Biochemist: Which surface of the target does the binder cover?

Structural biologist: A helical face with exposed nonpolar side chains, bordered by lysine and arginine, on a HEAT repeat domain-containing protein from Rickettsia asembonensis. The 93-residue minibinder lays its second and third helices across it. All structures and binding effects here are model predictions, so experiments might show something different.

Biochemist: The target sequence is: MIMSEEEHKNHPDIIDLPEWERTFYYLIYVGRYEDYDYAIDYLTKNLRNPEELIQAGAIEAISLLVNRFYNIKEDLILPLLLKNLKSTNEKILNVTLETLGDIAHYVPRLKRKICLAHYLLKVFQNIL

The starting binder is: NKKRKKRVRKQKKLIKKMYKEEDDDDAIKVLIDLFEDVVEKLKKRVMDSDDDDEMDEIYEEAFKLAKIFKDYLEKKNIPDFLKLLKALLKLIE

Here is the predicted structure of the unmutated complex.
């Protein structure tokens, strides 16, 4: 049974929480339960959300989605995640690394691409 | 691609000037900028590729370039500078 975003955010259990926190819980719900296409679209829109906890939630929800479907729209998602490897925000960096690891694990065809892209970043950092 | 050819031509000019002037700090800065461009190009090739053989090639190119760059930075001699410059220009073209 799929709840709309409004139904989920207005649920009695969380209605008293701030909007950003209710959005976070909905992001997690989207990763766990929503249809693949809806989830990809919604999570992608939030991967650049200026609210740190929403952005981190969207990244974590990508991992949940990959755990369900063993696939991802990598042409859309991987560039966005790989940009975060330069982040000075430790929370965003750590959740991004964890989610990239989950993608590499559950979608093995992407493991070499992810590892090589990470290696190229390390080469740049190691020289400078 | 006209933008790529213009950039390569501009970089070749700048590097020749720096080699003649032997200004180590300015030469290193130009090499770092060129290295950044090469790394970004290699990352784009990774993202655009679905071929494991191409991935191996990209890895080998990056590994070799990093070694040449480190050798230059350690010794800072003219032969290693020229070797690094040649490697960087080849990868941009």
């Amino acid at each position: 049974m799929i709840m709309s975003e409004e139904e989920h955010k207005n649920h009695p259990d969380i209605i008293d929480l701030p909007e950003w926190e209710r959005t976070f819980y909905y992001l997690i719900y989207v990763g766990r339960y929503e249809d693949y296409d809806y989830a990809i679209d919604y999570l992608t829109k939030n991967l650049r959300n200026p609210e740190e906890l929403i952005q981190a939630g969207a990244i974590e929800a990508i991992s949940l989605l990959v755990n369900r479907f063993y696939n991802i729209k990598e042409d859309l998602i991987l560039p966005l995640l790989l940009k975060n490897l330069k982040s000075t925000n430790e929370k965003i960096l750590n959740v991004t690394l964890e989610t990239l690891g989950d993608i590499a694990h559950y979608v093995p065809r992407l493991k070499r691409k992810i590892c090589l892209a990470h290696y190229l970043l390390k080469v740049f950092q190691n020289i400078l | 691609n006209k933008k790529r050819k213009k950039r390569v031509r501009k970089q070749k000019k700048l590097i020749k000037k720096m080699y003649k002037e032997e200004d180590d700090d300015d030469a290193i800065k130009v090499l770092i900028d060129l290295f950044e461009d090469v790394v970004e190009k290699l990352k784009k090739r990774v993202m655009d590729s679905d071929d494991d053989d191409e991935m191996d090639e990209i890895y080998e190119e990056a590994f070799k370039l990093a070694k040449i760059f480190k050798d230059y930075l350690e010794k800072k001699n003219i032969p290693d500078f020229l070797k690094l410059l040649k490697a960087l220009l080849k990868l941009i073209e």

Each design is compared with the best so far, the working design. Take K44D, in the binder's second helix, where the lysine makes no steady target contact. Is predicted binding tighter or looser?

Structural biologist: Tighter, so this becomes the working design. D44 makes no steady contact either, but binder K43 no longer sits close to the like-charged target K86. Less positive charge near that lysine may help, though no direct contact explains the gain.

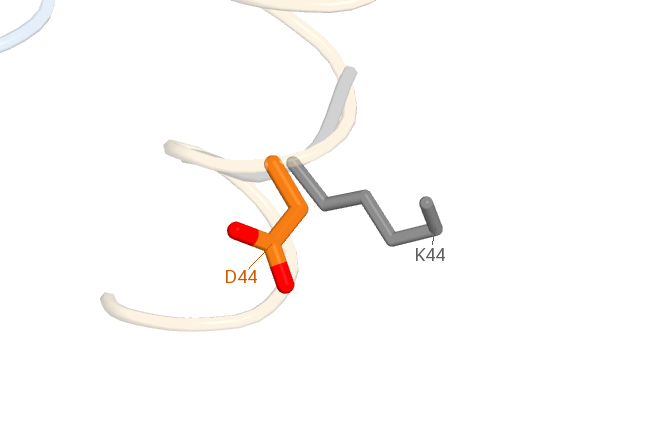
K44D, with the old side chain gray and the new one orange; target residues, blue in these close-ups, are too distant to be drawn. Throughout, dashed lines are the polar contacts of just the one model drawn; the discussion ignores those that don't recur across predictions.

Biochemist: M55, in the third helix, rests against target R112 and L116. How is predicted binding affected by M55F?

Structural biologist: Positively, and we keep it. F55 touches both residues and also target K113, while binder I58 gains contact with L116. The broad ring probably fits well against the leucine and the nonpolar stems of the basic side chains.

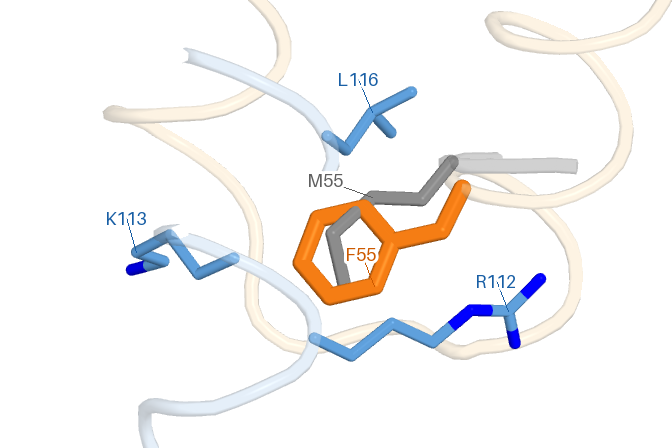
M55F with target R112, K113 and L116.

Biochemist: S49, in the loop between those helices, has a backbone hydrogen bond with target K113. If we introduce S49V, should we expect improvement?

Structural biologist: No, expect a steep decline, so serine stays. The model cannot place this binder with confidence, leaving no contacts to interpret. Valine branches close to the backbone and may suit this turn poorly.

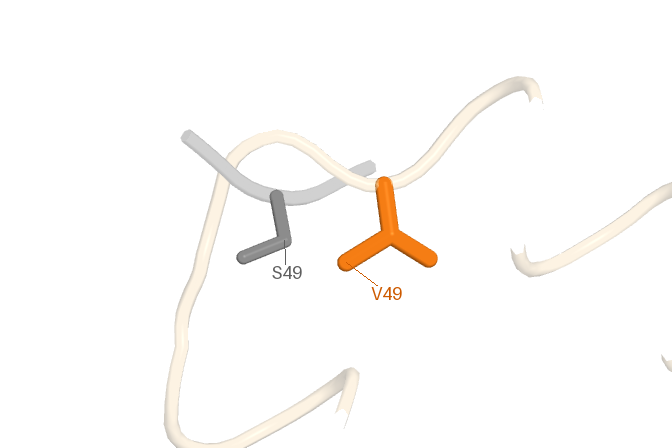
S49V laid onto the earlier design's pose, with no target residue near enough to draw.

Biochemist: E36, in the second helix, lies against target F124. Tighter or looser after E36V?

Structural biologist: Much looser, by prediction, and we discard it. Again there is no reliable binding arrangement. Valine favors helices less than glutamate and has a shorter reach, but either explanation is conjecture.

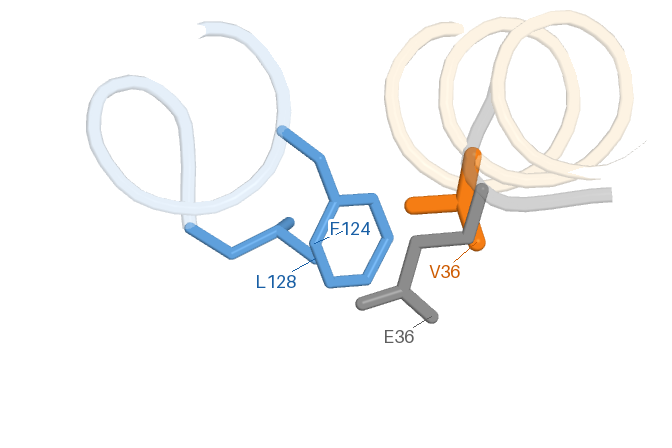
E36V with target F124 and L128.

Biochemist: F35 touches target V123, F124 and I127, and F55 touches R112, K113 and L116. What does F35S+F55L do to predicted binding?

Structural biologist: It weakens it, so both phenylalanines stay. S35 retains only F124, and L55 only L116. Smaller side chains probably leave both ends of the patch less covered, despite some new contacts elsewhere. We can't divide the blame between the edits.

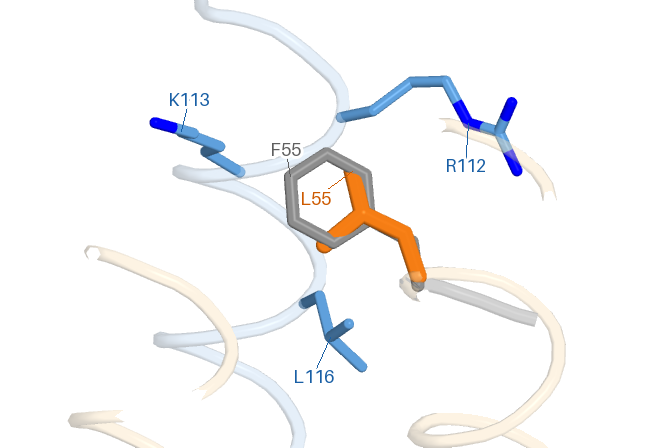
F55L with target R112, K113 and L116.

Biochemist: In the second helix, V39 contacts target L120, while K43 just grazes it. Should we expect V39Y+K43L to improve the binder?

Structural biologist: Yes, improvement is expected, and the pair joins the working design. Y39 spans target K86, L120 and F124, and L43 meets A117. Binder V38, L42 and L65 also settle against F124. The ring likely fills space that valine leaves open, while leucine suits the nonpolar surroundings, but neither edit can claim the credit alone.

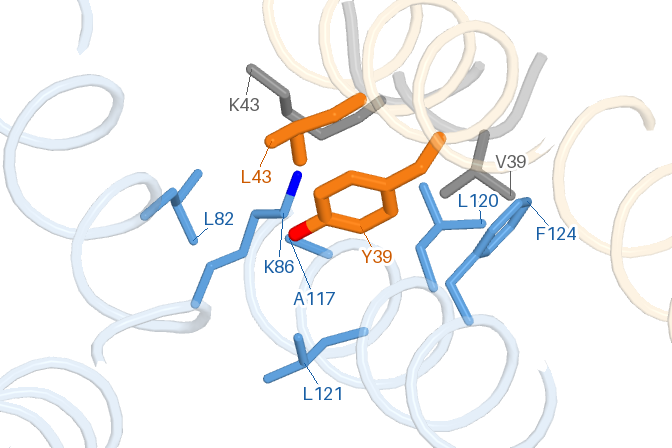
V39Y+K43L with target L82, K86, A117, L120, L121 and F124.

Biochemist: Y59, in the third helix, leans on target L116 and Y119. Tighter or looser with Y59E?

Structural biologist: Neither, really, in the prediction, so tyrosine stays. E59 keeps both contacts and adds a salt bridge to target R112, while binder M47 loses touch with L82. The new charge pair may simply offset giving up the ring.

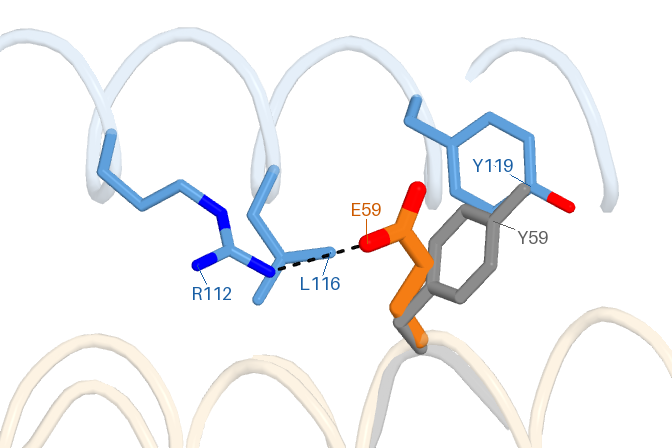
Y59E with target R112, L116 and Y119.

Biochemist: D52, early in that helix, forms a salt bridge with target R112. How is predicted binding affected by D52E?

Structural biologist: It isn't, really, and we keep aspartate. Glutamate makes the same bridge. Arginine is flexible enough that it can presumably meet either length of acid.

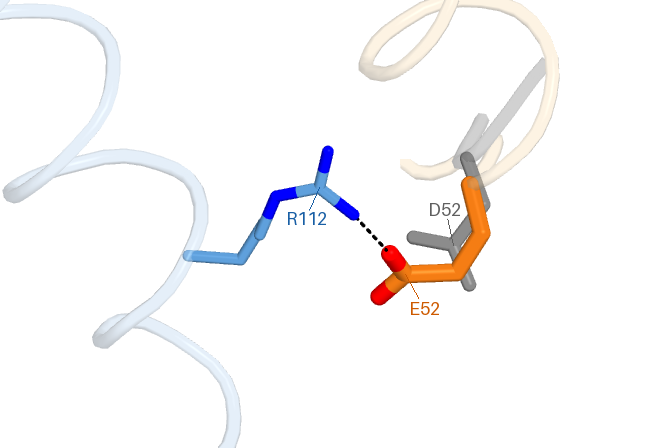
D52E with target R112.

Biochemist: Farther along, L65 sits against target F124. Would you expect L65W to improve things?

Structural biologist: No, expect a decline, so leucine remains. Tryptophan only brushes F124. Its large, rigid ring may not fit where leucine does, so the added bulk yields less contact.

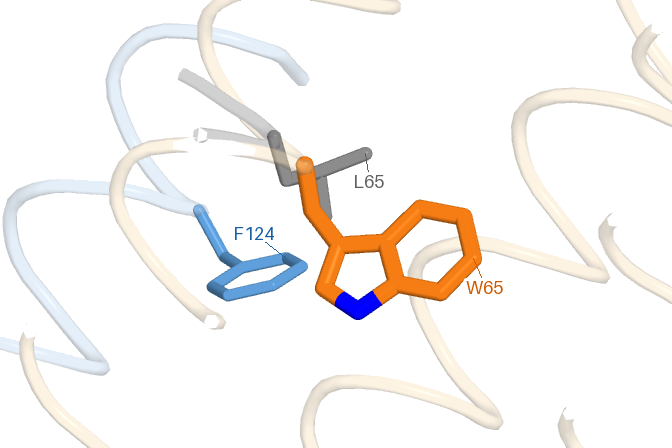
L65W with target F124.

Biochemist: M47, at the end of the second helix, touches target L78, P79, L82 and K113, with a backbone hydrogen bond to K113. Tighter or looser after M47I?

Structural biologist: Predicted tighter, and it enters the working design. I47 keeps the hydrogen bond and nestles against P79, L82 and K83. Binder Y39 now touches target L85 and hydrogen-bonds to its backbone, and binder E40 meets K86. The more compact side chain may let the whole helix seat better.

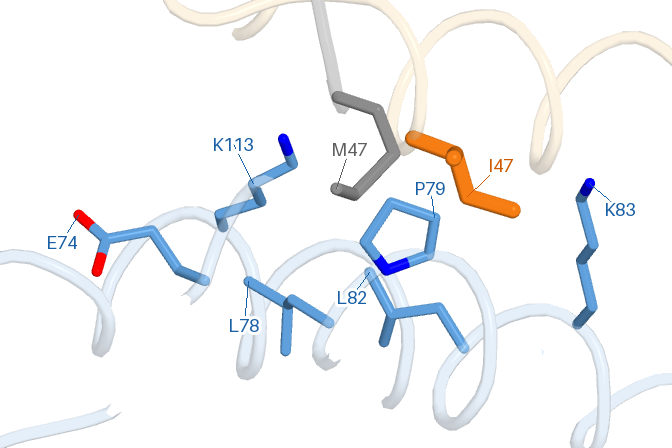
M47I with target E74, L78, P79, L82, K83 and K113.

Biochemist: E36 now contacts target L128, and L65 still contacts F124. How does E36K+L65W affect predicted binding?

Structural biologist: Negatively, so neither is adopted. K36 moves to F124, W65 has no steady contact, and binder V38 and L42 lose their hold on F124. I suspect the tryptophan, given its earlier result alone, though this pair can't establish that.

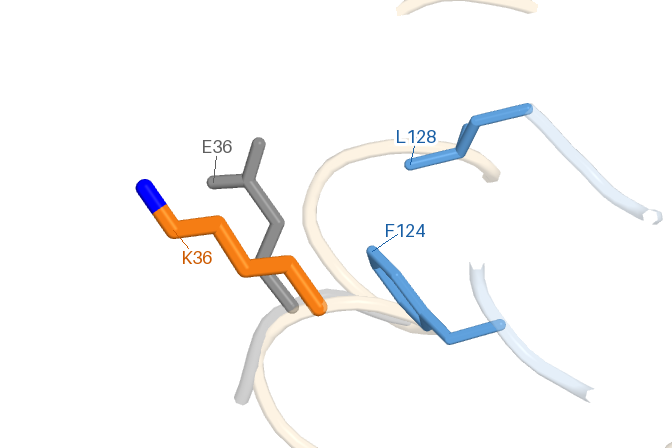
E36K with target F124 and L128.

Biochemist: I28, in the second helix, has no steady target contact. With E36 against L128, should we expect improvement from I28Q+E36K?

Structural biologist: No, expect no meaningful change, and the working design stands. Q28 makes no steady contact either, and K36 touches L128 as glutamate does. Position 36 seems to accept a long, helix-friendly side chain of either charge, which fits the poor result with valine and adds to my suspicion of W65.

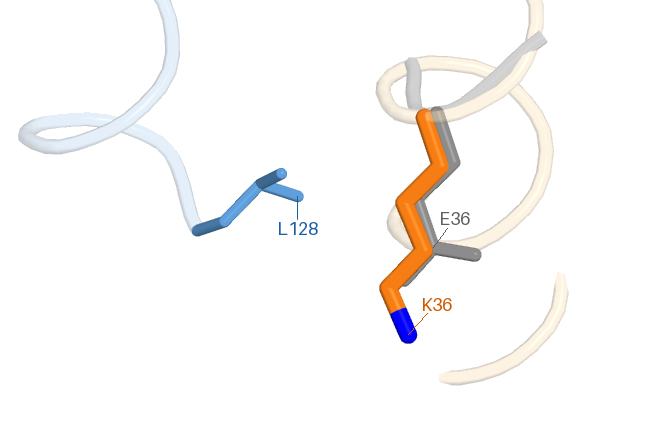
E36K with target L128.

Biochemist: S49 still has its backbone hydrogen bond to target K113. In the current working design, is binding tighter or looser with S49V?

Structural biologist: Looser, the model predicts, though less drastically than before, and serine stays. V49 keeps the hydrogen bond, but neighboring binder D50 loses its salt bridge to K113. That supports the idea that valine disturbs the loop's shape.

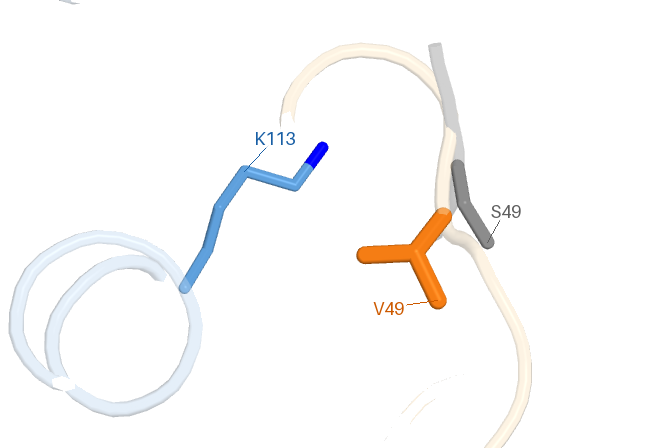
S49V with target K113.

Biochemist: I47 lies against target P79, L82 and K83, and F55 against R112, K113 and L116. How is predicted binding affected by I47D+F55D?

Structural biologist: Very negatively, so we drop both. D47 keeps P79 and the backbone bond to K113, and D55 keeps only L116. Binder D50 loses its salt bridge, although E40 gains one with target K86. Short, charged side chains probably cover these nonpolar spots poorly, even with basic residues close by. Their separate effects are unresolved.

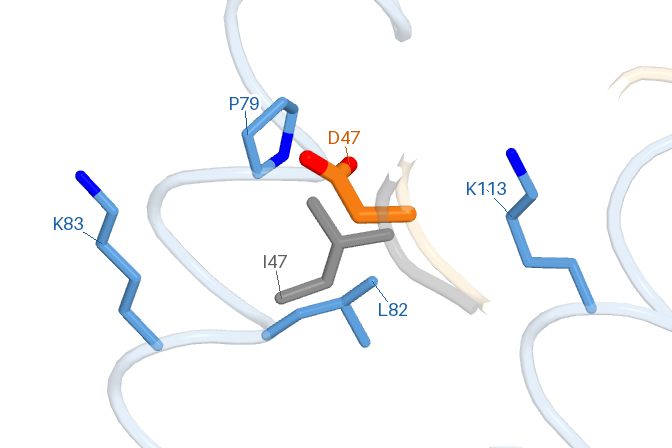
I47D with target P79, L82, K83 and K113.

Biochemist: L65 continues to rest on target F124. With I47 in place, should we expect L65W alone to help?

Structural biologist: No, expect a decline, and leucine is retained. W65 again makes only glancing contact with F124. The same result in both backgrounds points to a poor fit of the ring itself.

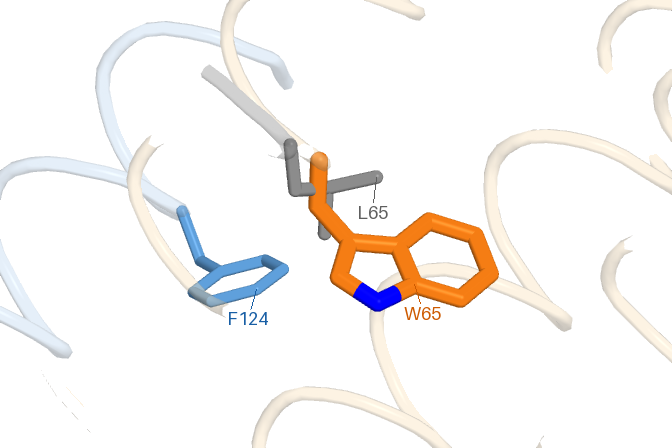
L65W with target F124.

Biochemist: L43 touches target K86 and A117. Tighter or looser after L43E?

Structural biologist: Far looser in the prediction, so leucine stays. The binder shifts on the target, and E43 only skims L82 and L120. Binder Y39 loses L85, including the hydrogen bond, and E40 loses K86. Despite the nearby lysine, this spot seems to prefer a nonpolar side chain, perhaps because a charge would have to shed its water there.

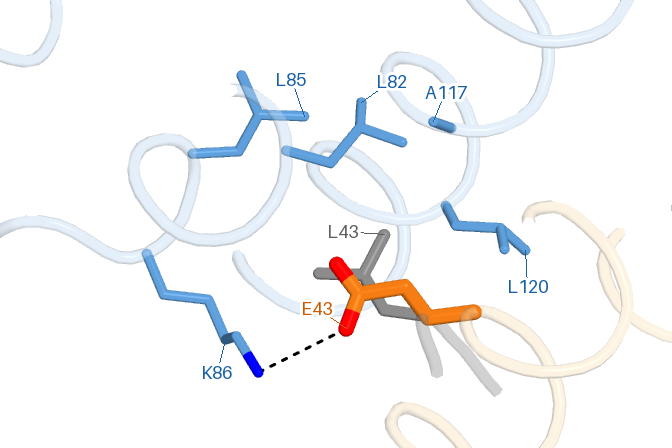
L43E with target L82, L85, K86, A117 and L120.

Biochemist: Which design comes out best overall?

Structural biologist: The one carrying V39Y+K43L+K44D+M47I+M55F. It is predicted to bind far better than the start, with a confidently modelled interface in which D44 now forms a salt bridge to target K86.

Its sequence is: NKKRKKRVRKQKKLIKKMYKEEDDDDAIKVLIDLFEDVYEKLLDRVIDSDDDDEFDEIYEEAFKLAKIFKDYLEKKNIPDFLKLLKALLKLIE

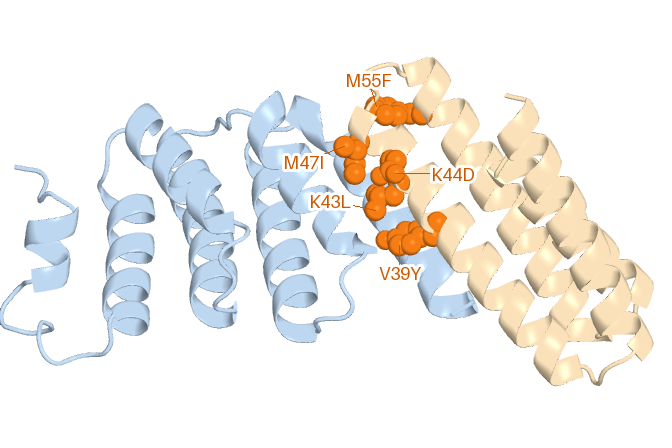
The whole final complex, with the target pale blue, the binder pale orange and the side chains that differ from the start as orange spheres.

Biochemist: So what does this target want from a binder?

Structural biologist: The predictions favor well-fitted nonpolar coverage of the helix bearing target L116, L120, F124 and I127. That means aromatic rings at binder 35, 39 and 55, with the tyrosine at 39 also reaching the backbone of target L85. Aliphatic side chains suit the spaces between and beside them: leucine at 43 against A117, isoleucine at 47 against P79 and L82, and leucine at 65 against F124. The evidence for 35 and 39 comes only from paired edits.

Acids belong around the rim, with binder D44 facing target K86, D50 facing K113, and D52 and D56 facing R112. There is some freedom there, since 52 accepts either acid, 59 accepts glutamate, and 36 appears to take either charge.

The predictions argue against valine at 36 or 49, tryptophan at 65, and shrinking 35 and 55 together. Above all, avoid trading nonpolar contacts for acids, whether at 43 or at 47 and 55 together, just because a basic target residue lies nearby.